# Reshaping a minibinder against a GNAT acetyltransferase

Our target was a GNAT family acetyltransferase from Bacillales, or possibly one domain of it. The site combined a strand near its N-terminus with the face of a neighbouring helix.

Target sequence: MKITLEMAVASDAAAILAMQKSAFLPLLKKYQDSATNPANETLERVLGRISGPGSFYYKIMAQEKMVGAIRIKSDRDCQFWVSPLFVDPLFQGLGIAGRAMKLTELLHAEAATWELATILEEEGNCRFYEKLGYRTTGVSEQLNDRATLGYFKKIATGVDK

The starting minibinder, 78 residues long: QEFTFDEEAEELEEVFKALLPDVSITRTENDDGVEFDFEFNVDDDTIDRLVKVAAAFSSYYSVSDDGPSITFRIRLVR

The two are predicted to dock like this:
Amino acid sequence: MKITLEMAVASDAAAILAMQKSAFLPLLKKYQDSATNPANETLERVLGRISGPGSFYYKIMAQEKMVGAIRIKSDRDCQFWVSPLFVDPLFQGLGIAGRAMKLTELLHAEAATWELATILEEEGNCRFYEKLGYRTTGVSEQLNDRATLGYFKKIATGVDK
Amino acid sequence: QEFTFDEEAEELEEVFKALLPDVSITRTENDDGVEFDFEFNVDDDTIDRLVKVAAAFSSYYSVSDDGPSITFRIRLVR
Repeated sequence: MKITLEMAVASDAAAILAMQKSAFLPLLKKYQDSATNPANETLERVLGRISGPGSFYYKIMAQEKMVGAIRIKSDRDCQFWVSPLFVDPLFQGLGIAGRAMKLTELLHAEAATWELATILEEEGNCRFYEKLGYRTTGVSEQLNDRATLGYFKKIATGVDK
Repeated sequence: QEFTFDEEAEELEEVFKALLPDVSITRTENDDGVEFDFEFNVDDDTIDRLVKVAAAFSSYYSVSDDGPSITFRIRLVR
């Protein structure tokens, strides 16, 4: 199955938002992390992320169908943040998110580090990032009695060219 | 003046062939403009060059994995 990352445009924002809500609502119900959960995203913020400086929003396509999205934000010192990353619940468990992460890293060889935050109690997601070479930084933030936000970092493979 | 787009697309294709002689390039016309598809084995330098060209021409890009090959697309809009 061919996976394509395609630059998002403004007309994609509503479809991206709808799928983002669908992908994150189960985690929002499970962890009650309302302040940080991507299911609470707005159309205005998706539009701003599509067009904003240093912000790169990609649709994840399985053949010709959008099945997810990945957005990264460049910061000082070629630090790149991954937020959000999601796959349509109907297409999860097929390795799609991992392939999208790898294609994103290929597109952005200028990155020195890749960074993200995720709920530590969602162990499957933590193992997913660890398999891709991410390691916890040791920094975390207790969000509530159910959820701890943990910070992960990967040193980019092309840094020493 | 309207031939500037078509002439630019043809000139750009020649530049791509000179810059990337070992990369398979396919040109496709459609109602909205021209698409260039580049097929190659994974190569960080080739991808970086293509991303930079896409940015310079305010164009849209996509990248696909399909086994060991990468397909990169640059779309020029009229």

Every structure and change in binding here was computed, from a model's assessment of each interface, and none was measured.

At the start, the binder's third strand paired with the target's strand at I3, L5 and M7, while its second helix lay against target L106 and L107. A script chose the swaps, making each on the best design so far, which we'll call the parent.

## Trial 1: Y60W

For the binder carrying Y60W, predicted association was favored over the parent. In the loop before the pairing strand, tyrosine had rested on target V9. Tryptophan instead lay against E6 and M7 and hydrogen-bonded to the M7 backbone, so its broad ring and NH group plausibly helped fasten this end. Elsewhere, binder V51 reached target L107, V42 left L106, and D65 traded a hydrogen bond to I3 for one to R99. This became the parent.

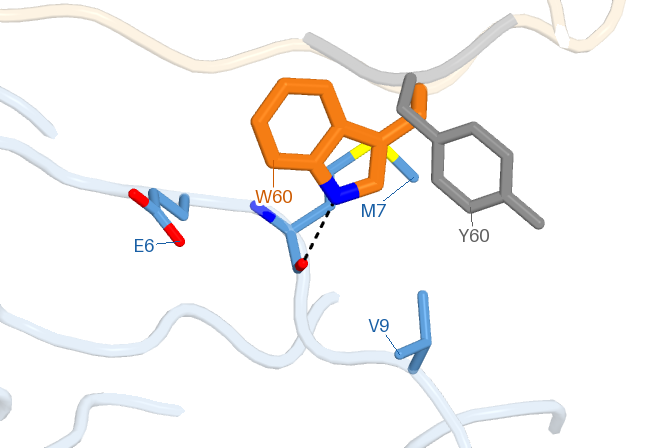
Y60W beside target E6, M7 and V9, with the old side chain gray, the new one orange and target residues blue. These views use one predicted model apiece and draw its polar contacts as dashes; the text counts only contacts that most of the models share.

## Trial 2: Y61F

Following Y61F, the binder was predicted to bind far more weakly. Phenylalanine kept this strand position's backbone bond to target M7 and its packing against M7, Y58 and L107. But with the hydroxyl went the hydrogen bond to Y58, which suggests that this small polar link mattered greatly.

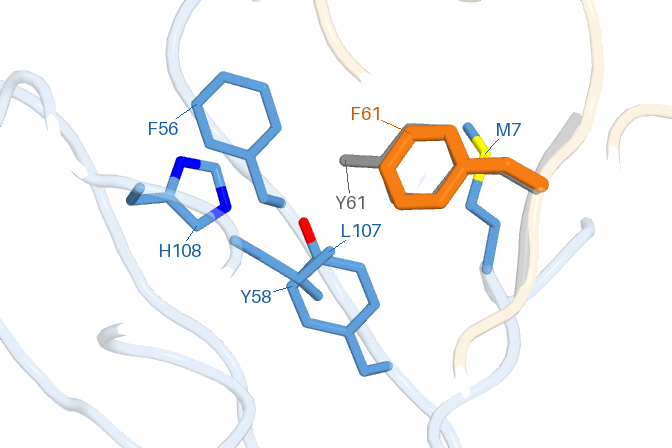
Y61F with target M7, F56, Y58, L107 and H108.

## Trial 3: S62F and D65I

With S62F and D65I, the computed verdict was much weaker binding. The model could not place the binder reliably. In the parent's pairing strand, S62 had touched target E6, and D65 had formed a salt bridge with R99. Isoleucine cannot supply that charge, though the bulky phenylalanine could also have been responsible.

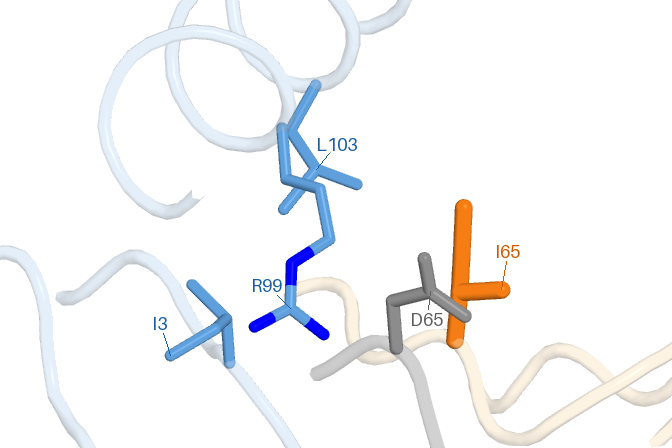
D65I with target I3, R99 and L103.

## Trial 4: Y61L and D66Y

For the binder carrying Y61L and D66Y, modelled association was strongly disfavored. No dependable binding arrangement emerged. Leucine lacked the hydroxyl that had reached target Y58, and tyrosine removed a negative charge from the loop beside target K2. Either might have hurt.

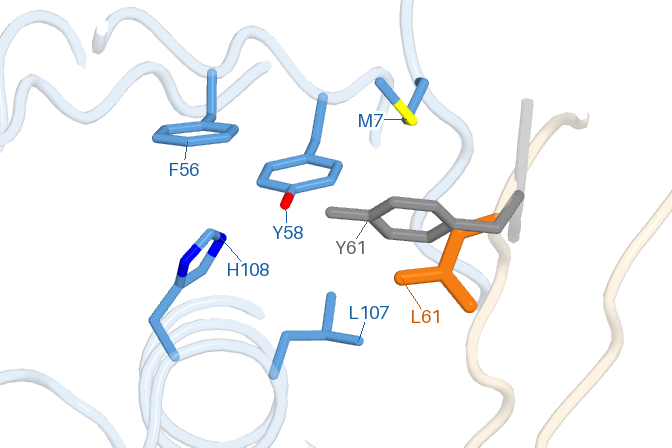
Y61L with target M7, F56, Y58, L107 and H108.

## Trial 5: D48S and V63N

After D48S and V63N, expected binding fell sharply, and the binder's position became uncertain. Helix residue D48 had touched target A109, while strand residue V63 had nestled among L5, L103 and L107. A polar amide probably suited those leucines poorly, although we can't separate the swaps.

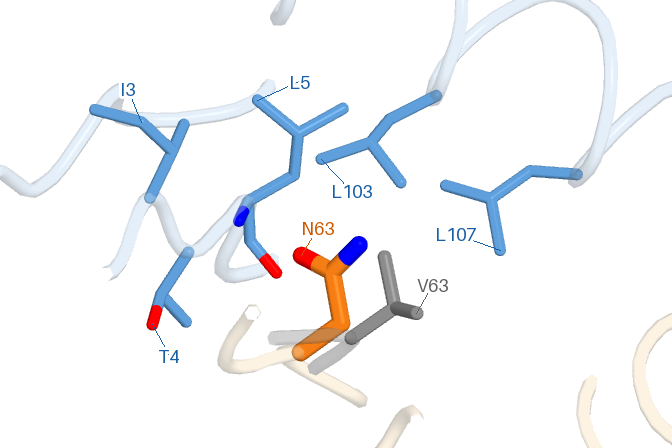
V63N, laid onto the parent's pose, with target I3, T4, L5, L103 and L107.

## Trial 6: F72V

The prediction for F72V was weaker binding. From the fourth strand, phenylalanine had only grazed target L107, and valine made no lasting contact. Binder I47 also lost L107, while I70 gained L106. Perhaps the large ring had supported the side chains around it.

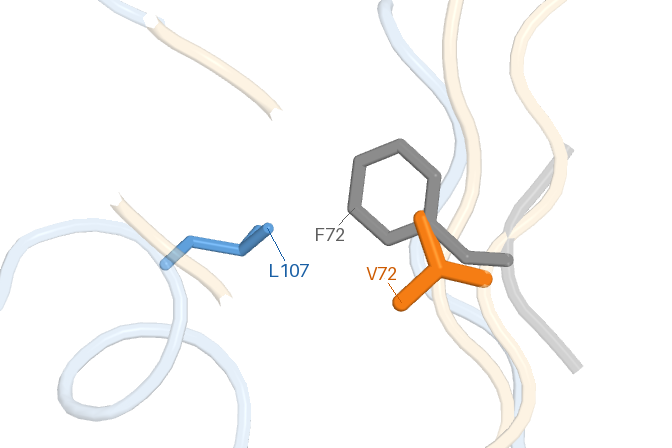
F72V with target L107.

## Trial 7: D45L and W60K

With D45L and W60K, predicted association fell well below the parent's. Helix position 45 had no stable target contact either way. Lysine merely brushed target M7 and V9, giving up tryptophan's packing and hydrogen bond, and binder Y61 lost its backbone bond to M7. That end of the strand seemed to loosen, but D45L may have contributed too.

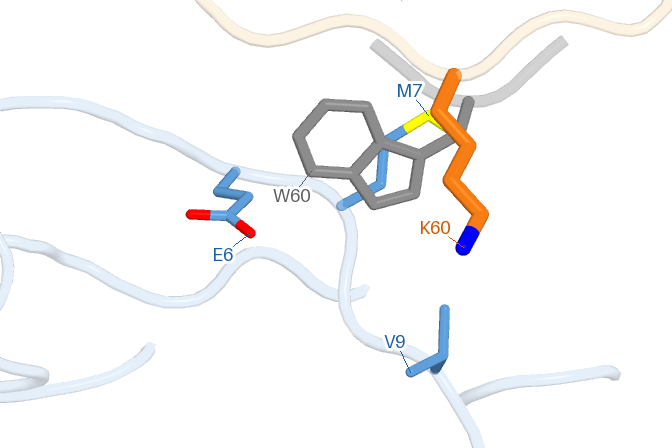
W60K with target E6, M7 and V9.

## Trial 8: V63I and S64T

Following V63I and S64T, the binder was predicted to bind more strongly. Isoleucine kept valine's backbone bond to target L5 and its packing among L5, L103 and L107. Threonine kept serine's contact with K2 and hydrogen bond to T4, though it no longer packed against T4.

So why the gain? Isoleucine may have filled the leucine patch better, and threonine generally favors strands, but the contacts don't settle it. Both swaps went forward in the new parent.

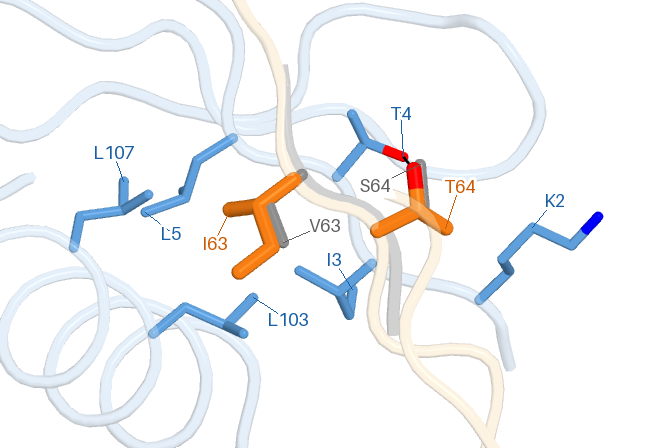
V63I and S64T with target K2, I3, T4, L5, L103 and L107.

## Trial 9: D43T and I47A

For D43T with I47A, the model indicated much weaker binding. Loop position 43 stayed clear of the target. In the helix, I47 had covered target L106 and L107, whereas alanine reached only L106. Binder I70 and F72 picked up contacts with these leucines, apparently without compensating.

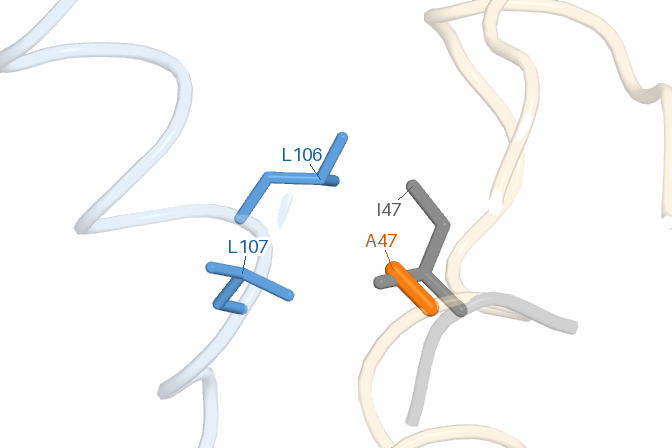
I47A with target L106 and L107.

## Trial 10: I63E and D66E

For the binder carrying I63E and D66E, computed association was heavily disfavored, with no trustworthy placement. D66E preserved the charge near target K2. I63E, however, put a carboxylate where isoleucine had met L5, L103 and L107. Burying charge is costly, making this the likelier cause.

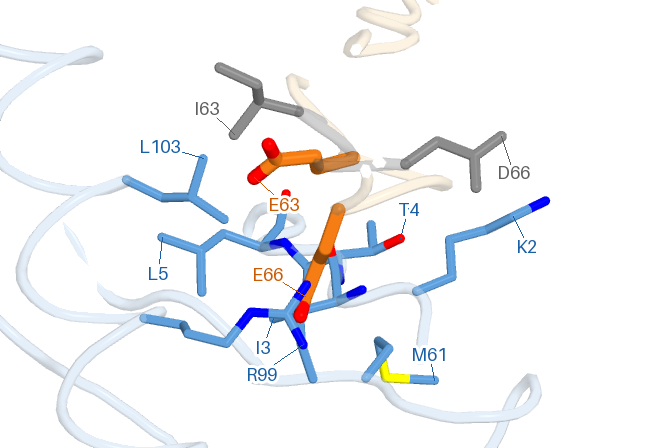
I63E and D66E, laid onto the parent's pose, with target K2, I3, T4, L5, M61, R99 and L103.

## Trial 11: I63T and D65G

After I63T and D65G, predicted binding was far weaker, and the complex was again unresolved. Threonine offered the target's leucines a smaller, more polar partner. Glycine removed the charge that had paired with target R99 and may also have loosened the strand.

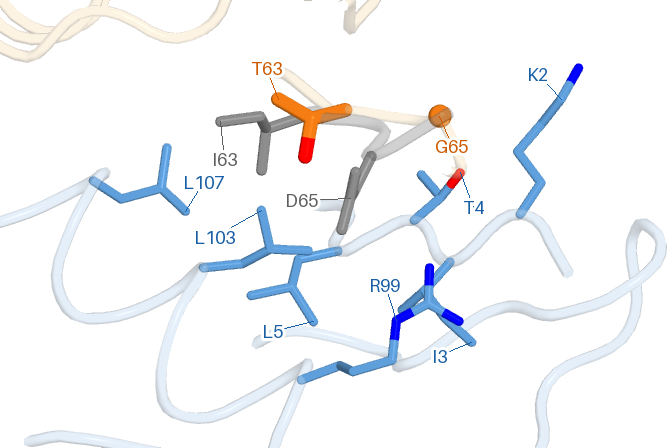
I63T and D65G, laid onto the parent's pose, with target K2, I3, T4, L5, R99, L103 and L107.

## Trial 12: V42S and Y61L

The computed result for V42S and Y61L was a large loss of binding. In its loop, serine gave up valine's faint contact with target L106. Leucine held on to M7 and L107 but lost both the packing and the hydrogen bond with Y58. That echoed Y61F, although here V42S could have shared the cost.

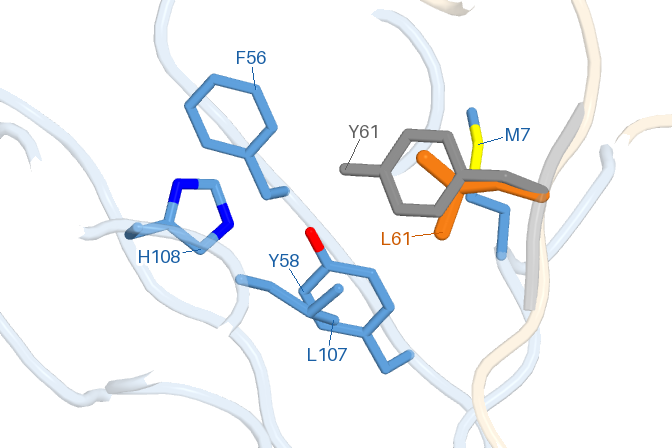
Y61L with target M7, F56, Y58, L107 and H108.

## Trial 13: S62W and D65N

With S62W and D65N, modelled association was much less favorable, and the binder found no convincing position. Asparagine resembles aspartate in shape but cannot form the salt bridge to target R99. Tryptophan meanwhile brought considerable bulk where serine had met E6. We can't tell which mattered more.

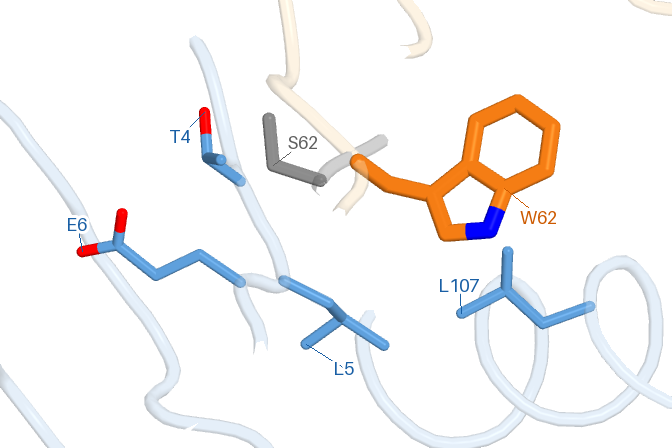
S62W, laid onto the parent's pose, with target T4, L5, E6 and L107.

## Trial 14: I47W and V51Y

Following I47W and V51Y, the binder was expected to bind more weakly. Tryptophan still covered target L106 and L107, and even hydrogen-bonded to the L106 backbone. But tyrosine lost valine's contact with L107, and binder W60 stopped packing against M7. The larger rings may have shifted how the binder sat.

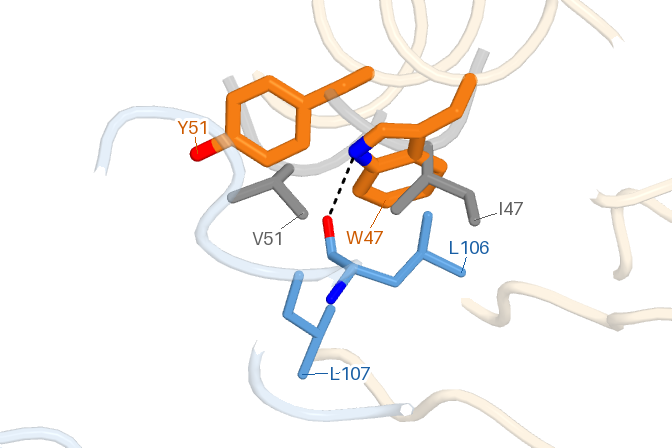
I47W and V51Y with target L106 and L107.

## Trial 15: D44S and I47A

For D44S with I47A, the forecast was weaker binding. Helix position 44 exchanged a glancing contact with target L106 for packing against V159. Alanine again lost L107, and although other binder residues gathered around the leucines, W60 lost its packing on M7. Both I47A variants fell behind, suggesting that alanine was too short, though it was never tested alone.

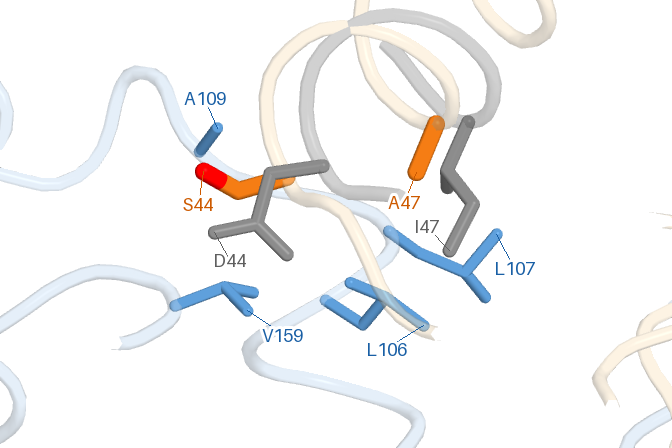
D44S and I47A with target L106, L107, A109 and V159.

## Trial 16: Y61V and T64K

For the binder carrying Y61V and T64K, predicted association was greatly disfavored, and its placement was unreliable. Valine had neither the ring nor the hydroxyl that had engaged target Y58. Lysine replaced the threonine that had bonded to T4, putting a positive charge near target K2. Both were plausible liabilities.

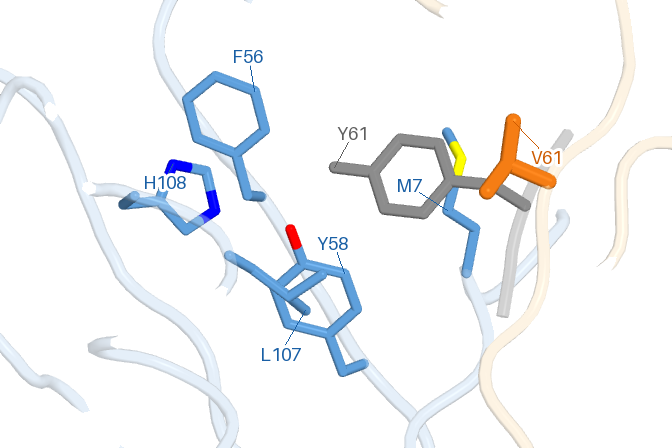
Y61V, laid onto the parent's pose, with target M7, F56, Y58, L107 and H108.

## Trial 17: D45S

After D45S, computed binding was far weaker. Neither side chain at this helix position held a target contact, while binder I70 and F72 gained contacts with L106 and L107. The contacts don't explain this loss. It also cautions us against blaming W60K alone for trial 7.

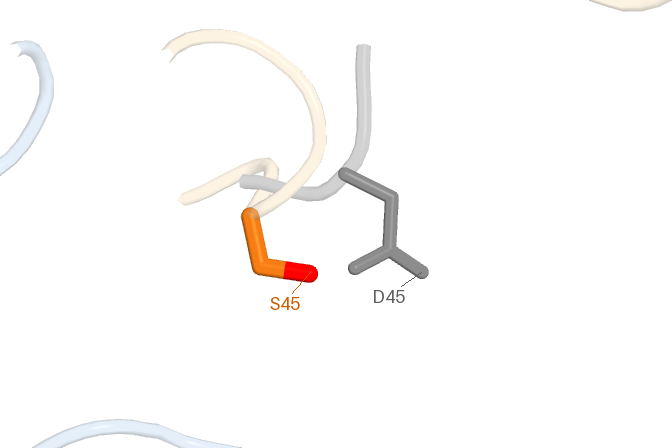
D45S, with no target residue close enough to be drawn.

## What this target wants

The best design came from trial 8 and carried Y60W, V63I and S64T. It was predicted to bind far better than the start, and the model was confident in its interface.

Final sequence: QEFTFDEEAEELEEVFKALLPDVSITRTENDDGVEFDFEFNVDDDTIDRLVKVAAAFSSWYSITDDGPSITFRIRLVR

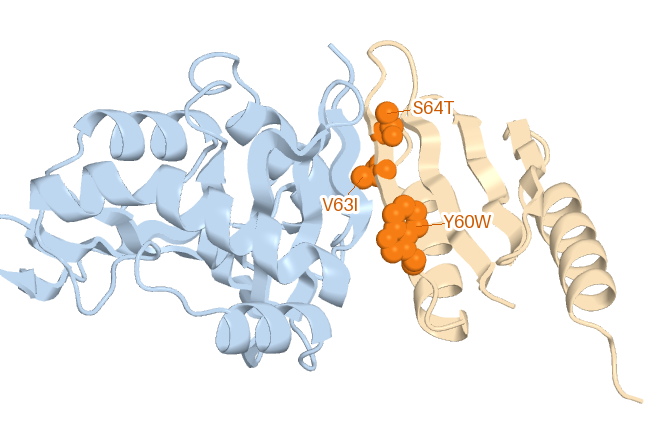
The final complex, with the target pale blue, the binder pale orange and side chains that differ from the start as orange spheres.

The predictions favored a binder strand paired with target I3, L5 and M7. Along it, they favored tryptophan at 60 against E6 and M7, and tyrosine at 61, whose hydroxyl reached Y58. With less certainty, because these positions changed only in paired swaps, they favored a small residue at 62, a branched hydrophobe at 63 among the leucines, threonine at 64 beside T4, and aspartate at 65 opposite R99.

On the binder's helix, medium-sized hydrophobes at 47 and 51 suited target L106 and L107 in the models. F72 and D45 appeared worth keeping despite little or no direct contact.

As for what to avoid, the predictions went against losing the hydroxyl at 61. They also disfavored variants with polar residues at 63, bulky rings at 62, no charge at 65, alanine at 47, or aromatics at both 47 and 51.